The target was a BolA family protein from Dictyostelia.

Target sequence: MQRSFKSLSSLGNQYLKRSFSTASDDAKGNKIRSLLVDQLKPISLDVIDMSGGCGSMYRIDIVSEEFKGKSILNQHRQVNSILKDVIPSLHGLTLNTKAPSTQE

Starting nanobody, numbered sequentially along the chain: QVQLQESGGGLVQPGGSLRLSCAASGLISNIKIWSWYRQAPGKERELVATTTSRGGRTQYADSVKGRFTISRDNAKNTVSLQMNSLKPEDTAVYYCNLRAMRGTRLEAYWGQGTQVTVSS

Here is the predicted structure of the unmutated complex.
Amino acid sequence: MQRSFKSLSSLGNQYLKRSFSTASDDAKGNKIRSLLVDQLKPISLDVIDMSGGCGSMYRIDIVSEEFKGKSILNQHRQVNSILKDVIPSLHGLTLNTKAPSTQE
Amino acid sequence: QVQLQESGGGLVQPGGSLRLSCAASGLISNIKIWSWYRQAPGKERELVATTTSRGGRTQYADSVKGRFTISRDNAKNTVSLQMNSLKPEDTAVYYCNLRAMRGTRLEAYWGQGTQVTVSS
């Protein structure tokens, strides 16, 4: 499926485009992803709109080396600081932060 | 189906230099982060260096700062690690890693590793 296909009926293609491009049409989710990637260089990251596409509630699962040695509270504070300009527009934010496993 | 292949490892005397390279092949888009990790025998894997593909924001382990330099070539989908002033403590298998955005999720891909041995 190429984005340059000739189908110009936005209504006729909305179901497929919606399913295919949910994350790519999610401007707020993409901003959150970009900020976290840039600032925390996560080992893994998932940013999920929990509001049915409205962009008002997100769940963030993130693993980053930057979280090593920090309490869960301080890990959350770091994420909140990075997202300080986004959080005022949210009705809810669920954070699942984790440092990478360290086993000897 | 992305595959990573490291090259440039080998045996070198203390104080020497090596340059590691890693190329990504297959259908690859939305690469966000390149990293080098290493694992010495009996130790856990550790991050050595990382960079974002856009903007080139780097981070290094304290043990390698000033000696190692990560760089990437977005056009060729490659990353390199220049390793100078090598020490016996740098002996390890070095792994290339990339993370690319797929939908809402950042997914990791790993190379098979290349051996670096620093011994007199």

Every structure and effect described here was computed rather than measured.

## Design 1: position 59

The first mutation put serine in place of Gln59, a CDR2 residue that hydrogen-bonded to the target's Glu66. It was predicted to help binding, and this design became the parent. Ser59 lost that bond and only grazed the target's Lys41, so the contacts don't explain the gain.

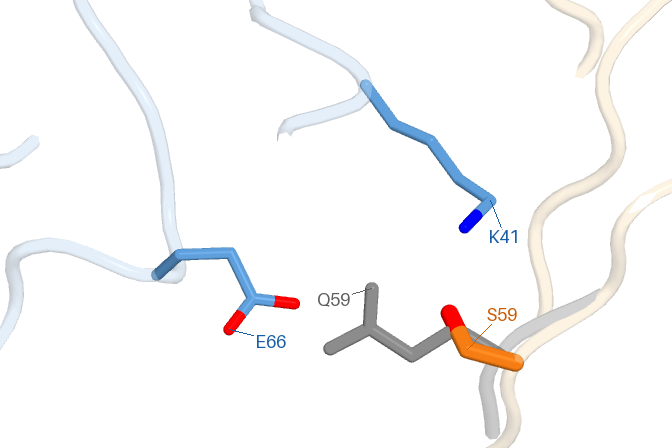
Serine (orange) in place of Gln59 (gray), with target Lys41 and Glu66 (blue). The close-ups each come from a single predicted structure, whose polar contacts are dashed; the text follows the consensus of the predictions, so the two can differ.

## Design 2: position 105

This variant had phenylalanine in place of Arg105, which lay against the target's Asp46 and formed a salt bridge from CDR3. Predicted affinity fell far below the parent's, and no reliable complex emerged. An uncharged ring cannot pair with a carboxylate, which probably explains the loss.

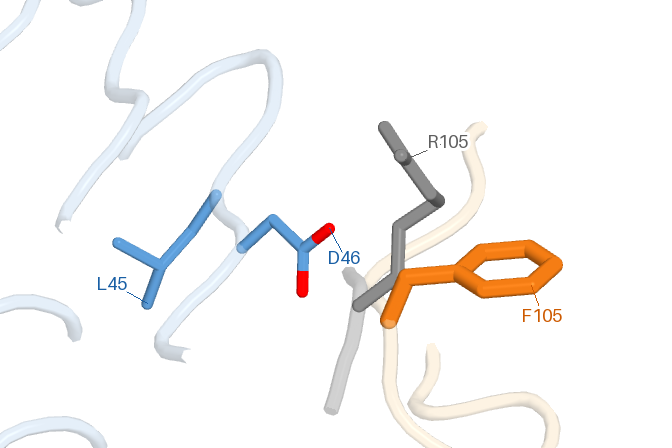
Phenylalanine in place of Arg105, overlaid on the parent's pose, with target Leu45 and Asp46.

## Design 3: position 106

In CDR3, Leu106 rested on the target's Pro42 and Leu45 and made a backbone hydrogen bond with the latter. With glutamine in its place, modelled binding weakened. The nanobody docked differently, with Gln106 hydrogen-bonding to the target's Asn30 and Val47 backbone. A polar amide probably suited the original hydrophobic patch poorly.

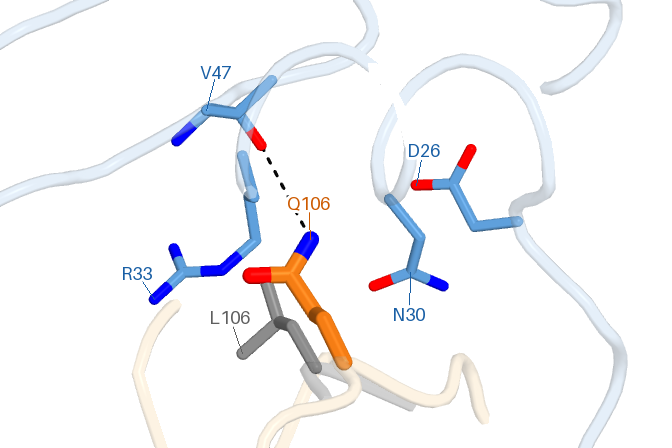
Glutamine in place of Leu106, with the parent overlaid on the new pose and target Asp26, Asn30, Arg33 and Val47.

## Design 4: position 57

Consider isoleucine in place of Arg57, whose hydrogen bond ran from CDR2 to the backbone of the target's Asp38. It hurt predicted binding badly, leaving the binder's placement uncertain. Isoleucine likely lacked both the reach and the hydrogen-bond donors needed here.

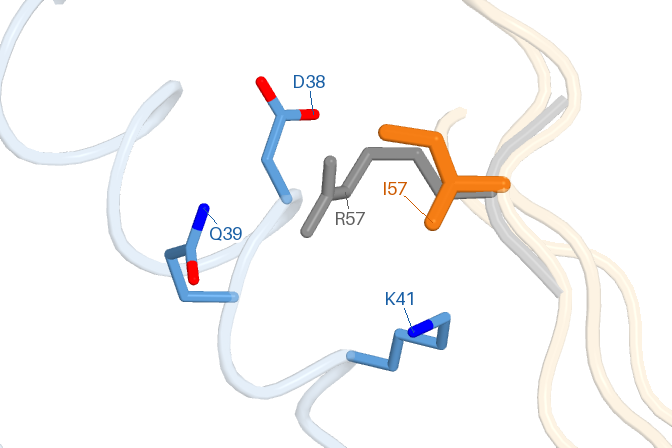
Isoleucine in place of Arg57, overlaid on the parent's pose, with target Asp38, Gln39 and Lys41.

## Design 5: position 99

Here asparagine stood in place of Arg99, a CDR3 residue that hydrogen-bonded to the target's Pro42 backbone and leaned on Ile43. Computed affinity decreased sharply, with no convincing docked structure. Asparagine is polar too, but was probably too short to serve both roles.

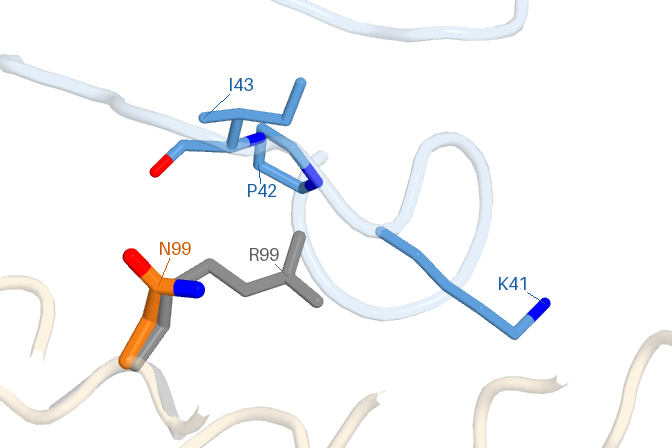
Asparagine in place of Arg99, overlaid on the parent's pose, with target Lys41, Pro42 and Ile43.

## Design 6: position 101

Met101 in CDR3 lay against Arg33 on the target's helix. With glycine in its place, predicted binding became much weaker, and the complex could not be modelled with confidence. Glycine removed the side chain that met Arg33 and may also have loosened the loop.

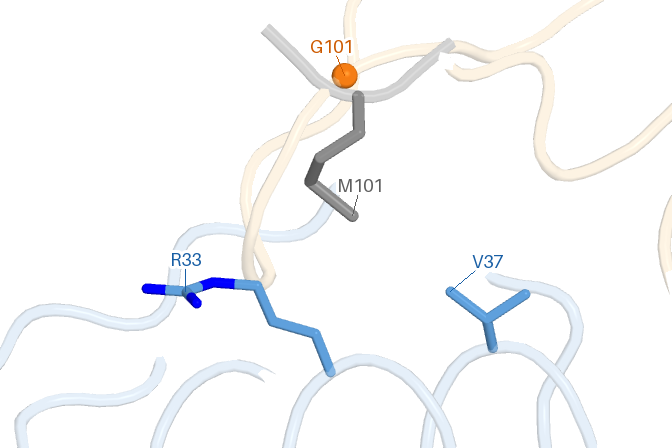
Glycine in place of Met101, overlaid on the parent's pose, with target Arg33 and Val37.

## Design 7: position 99

Next came glycine in place of Arg99, the binder's link to the target's Pro42 and Ile43. It did great harm to predicted binding and gave no dependable pose. As with asparagine, the likely problem was losing arginine's reach.

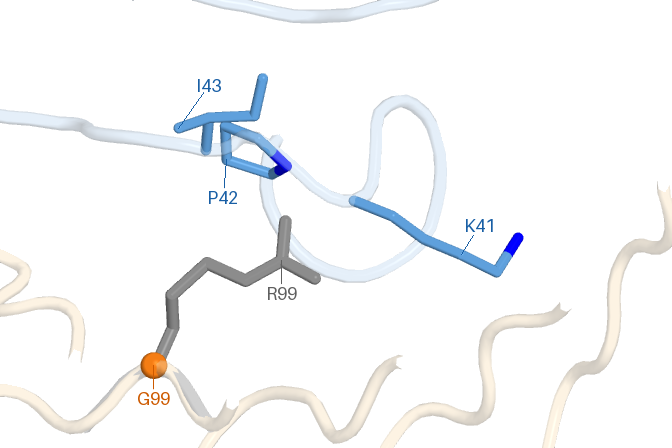
Glycine in place of Arg99, overlaid on the parent's pose, with target Lys41, Pro42 and Ile43.

## Design 8: position 54

This variant carried isoleucine in place of Arg54, a CDR2 residue that merely brushed the target's Asp38. Predicted affinity increased, making this the new parent. Ile54 made no consistent contact itself, but the binder's Arg57 settled against Asp38, while its Thr104 stopped resting on the target's Arg33. The benefit may have been indirect, through a better-seated CDR2.

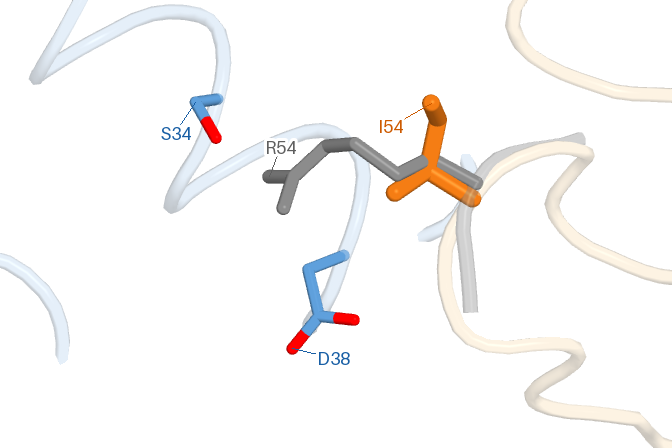
Isoleucine in place of Arg54, with target Ser34 and Asp38.

## Design 9: position 106

Leu106 supplied hydrophobic contact with the target's Pro42 and Leu45, plus a backbone bond to Leu45. With proline in its place, modelled binding weakened drastically, and no clear binding mode remained. Proline has no backbone NH and fits strands poorly, so it probably disrupted the backbone pairing as well as leucine's packing.

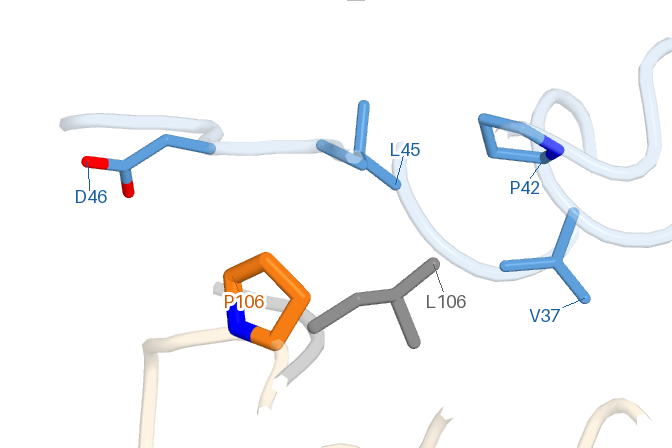
Proline in place of Leu106, overlaid on the parent's pose, with target Val37, Pro42, Leu45 and Asp46.

## Design 10: position 52

Take lysine in place of Thr52, which sat in CDR2 against the target's Lys41. It severely hurt predicted binding, and the docking became unreliable. A long, positive side chain probably crowded this spot and repelled Lys41.

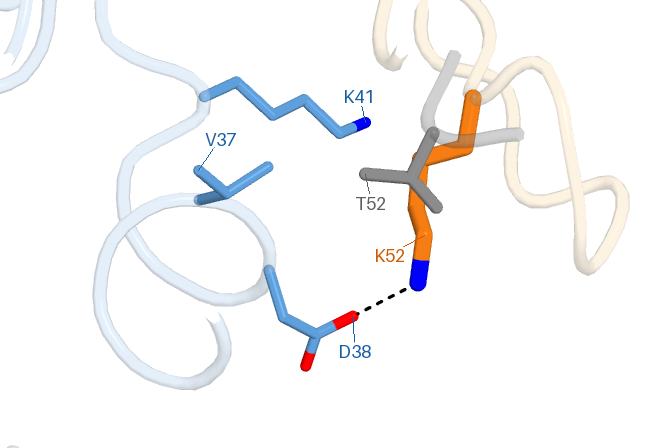
Lysine in place of Thr52, with target Val37, Asp38 and Lys41.

## Design 11: position 99

This design had tyrosine in place of Arg99, again changing the residue that met the target's Pro42 backbone and Ile43. Computed affinity dropped far below the parent's, without a trustworthy complex. Small, polar and aromatic replacements had now all fared poorly, suggesting a need for arginine's long, flexible chain and charged, hydrogen-bonding tip.

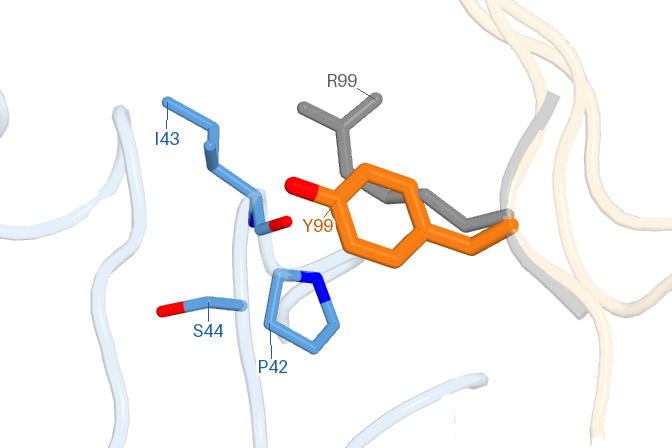
Tyrosine in place of Arg99, overlaid on the parent's pose, with target Pro42, Ile43 and Ser44.

## Design 12: position 55

Gly55 in CDR2 had no lasting contact with the target. With serine in its place, predicted binding held steady, and the parent was kept. Ser55 hydrogen-bonded to the target's Asp38 through both backbone and side chain, and the binder's Thr52 gained a bond to it too. Such bonds may only have replaced ones to water.

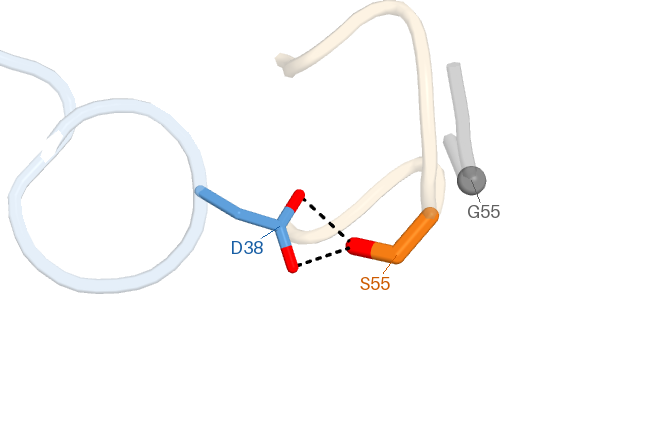
Serine in place of Gly55, with target Asp38.

## Design 13: position 50

Another CDR2 mutation put aspartate in place of Thr50, which touched the target's Lys41. It left predicted binding about the same and was not kept. Asp50 retained the contact and added a salt bridge, the binder's Ser59 hydrogen-bonded to Lys41, and its Thr104 returned to the target's Arg33. The cost of stripping water from the charges may have cancelled these gains.

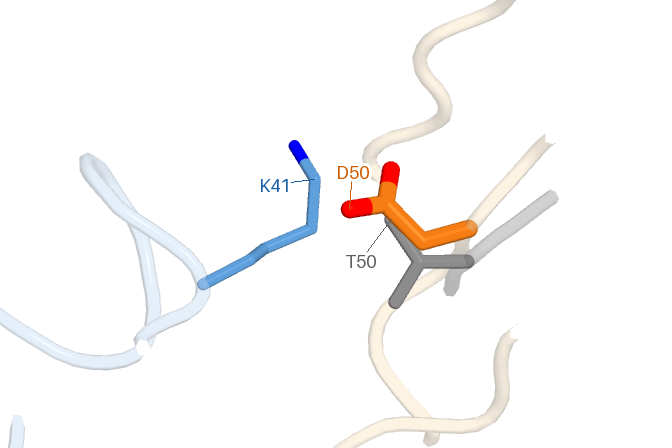
Aspartate in place of Thr50, with target Lys41.

## Design 14: position 32

This variant had asparagine in place of Lys32, a CDR1 residue in marginal contact with the target's Val37. Modelled affinity rose, and the design became the parent. Asn32 was just as peripheral, but its neighbor Ile31 now lay on the target's Arg33, Ser34 and Val37. The binder's framework Leu47 lost contact with target Glu65, and its Thr104 lost a backbone bond to Arg33. The gain probably came from CDR1 fitting more closely against the helix.

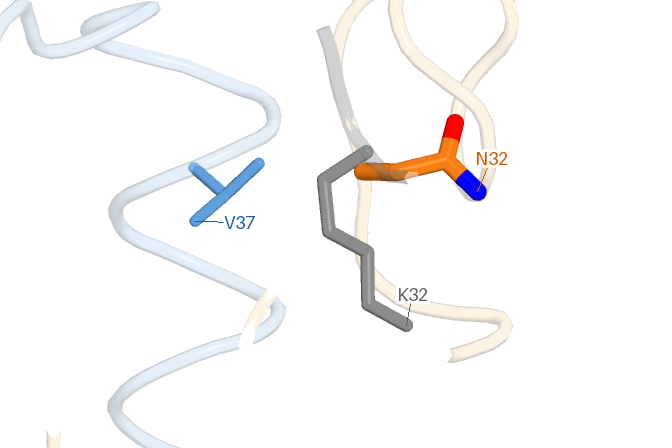
Asparagine in place of Lys32, with target Val37.

## Design 15: position 52

In this parent, Thr52 hydrogen-bonded to the target's Asp38 and nestled against both Asp38 and Lys41. With histidine in its place, predicted binding weakened greatly. His52 still touched both, but bonded to the Asp38 backbone instead, as did the binder's Arg57. Nearby, the binder's Thr50 left Lys41, Gly55 lost its backbone bond to Asp38, and Arg57 left the target's Gln39. Like lysine, the ring was probably too bulky.

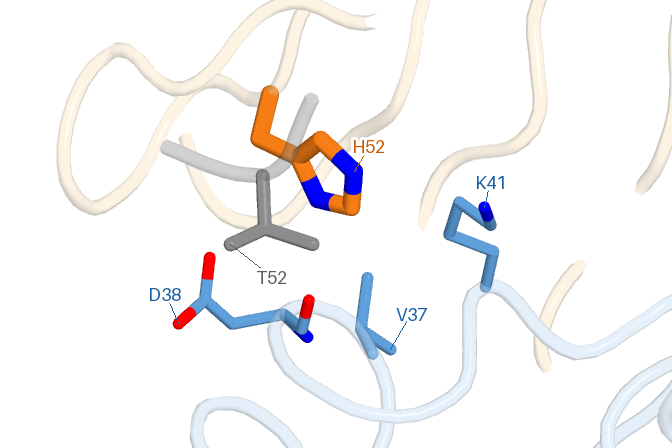
Histidine in place of Thr52, with target Val37, Asp38 and Lys41.

## Design 16: position 52

Now consider serine in place of Thr52, between the target's Asp38 and Lys41. It hurt predicted binding, though less than histidine had. Ser52 kept the hydrogen bond and contact with Asp38 but no longer met Lys41. Threonine's methyl group apparently filled a space that serine left empty.

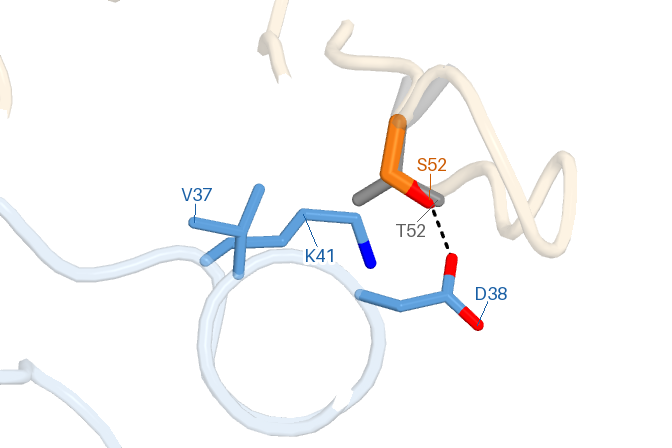
Serine in place of Thr52, with target Val37, Asp38 and Lys41.

## Design 17: position 101

Here lysine stood in place of Met101, which rested on the target's Arg33. Computed affinity decreased relative to the parent. Lys101 touched the target's Asn30 and Arg33 but brought a positive charge close to the arginine. The binder's Leu106 gained contact with target Val37, while its Ile31, Arg57 and Thr104 came away from Ser34, Gln39 and Val47, respectively. Taken with the glycine result, this suggested a need for length without positive charge.

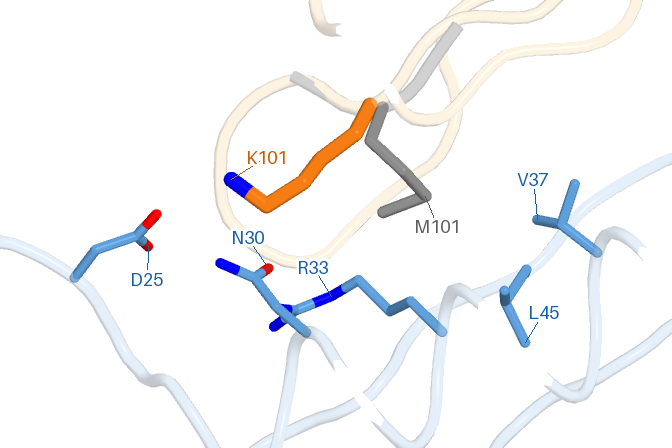
Lysine in place of Met101, with target Asp25, Asn30, Arg33, Val37 and Leu45.

## Design 18: position 59

Ser59 made only glancing contact with the target's Lys41. With the original glutamine in its place, predicted binding was essentially unchanged, so serine stayed. Gln59 lay against Lys41 without regaining its bond to the target's Glu66. Serine's earlier advantage may have depended on the surrounding sequence.

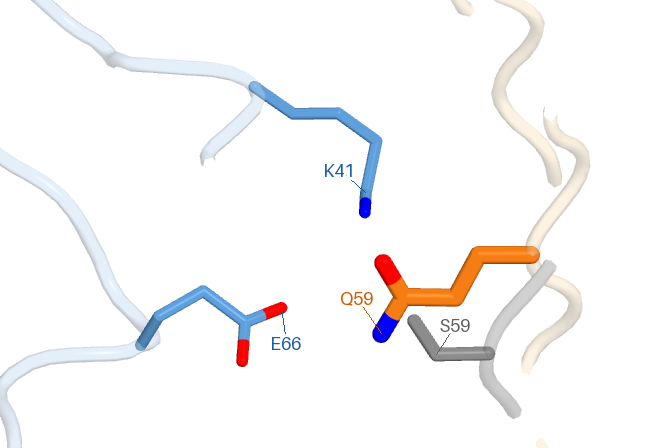
Glutamine in place of Ser59, with target Lys41 and Glu66.

## Design 19: position 50

This mutation put isoleucine in place of Thr50, beside the target's Lys41. It made no real difference to predicted binding, and threonine was retained. Ile50 touched Lys41 just as threonine and aspartate had, suggesting that this position tolerated varied chemistry.

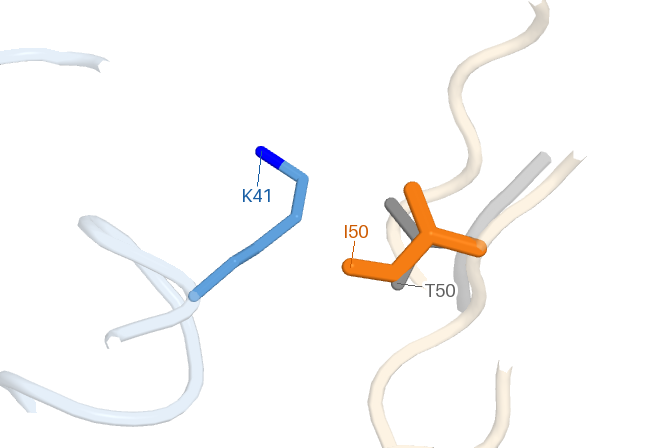
Isoleucine in place of Thr50, with target Lys41.

## What the predictions favored

The best was design 14, with asparagine in place of Lys32, isoleucine in place of Arg54 and serine in place of Gln59. It was predicted to bind far better than the starting nanobody, with a confidently modelled interface.

Final sequence: QVQLQESGGGLVQPGGSLRLSCAASGLISNINIWSWYRQAPGKERELVATTTSIGGRTSYADSVKGRFTISRDNAKNTVSLQMNSLKPEDTAVYYCNLRAMRGTRLEAYWGQGTQVTVSS

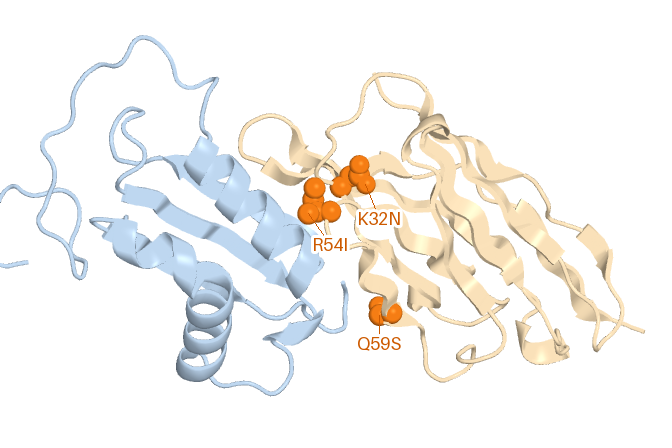
The final complex, with the target pale blue, the binder pale orange and side chains that differ from the start as orange spheres.

The predictions favored a CDR3 that paired with the target's strand, through backbone bonds from Thr104 to target Val47 and from Leu106 to target Leu45. Its side chains worked best as a hydrophobic leucine at 106 over Pro42 and Leu45, a positive arginine at 105 for Asp46, an arginine at 99 reaching Ile43, and a long, neutral methionine at 101 against Arg33.

Along the target's helix and the following loop, they favored a small, branched hydroxyl side chain at binder position 52 between Asp38 and Lys41, and an arginine at 57, which ended up salt-bridged to Asp38. The binder's Ile31 and Ile33, never mutated, covered the target's Val37, and its Ile54 finally rested on Ser34.

The predictions argued against proline or glutamine at binder position 106, bulk at 52, glycine or positive charge at 101, and replacing the arginines at 57, 99 and 105. Extra polar bonds at 50 and 55 brought no advantage. The predicted gains came from the edges, at 32, 54 and 59, where shorter, uncharged side chains replaced long ones and the core contacts were largely preserved.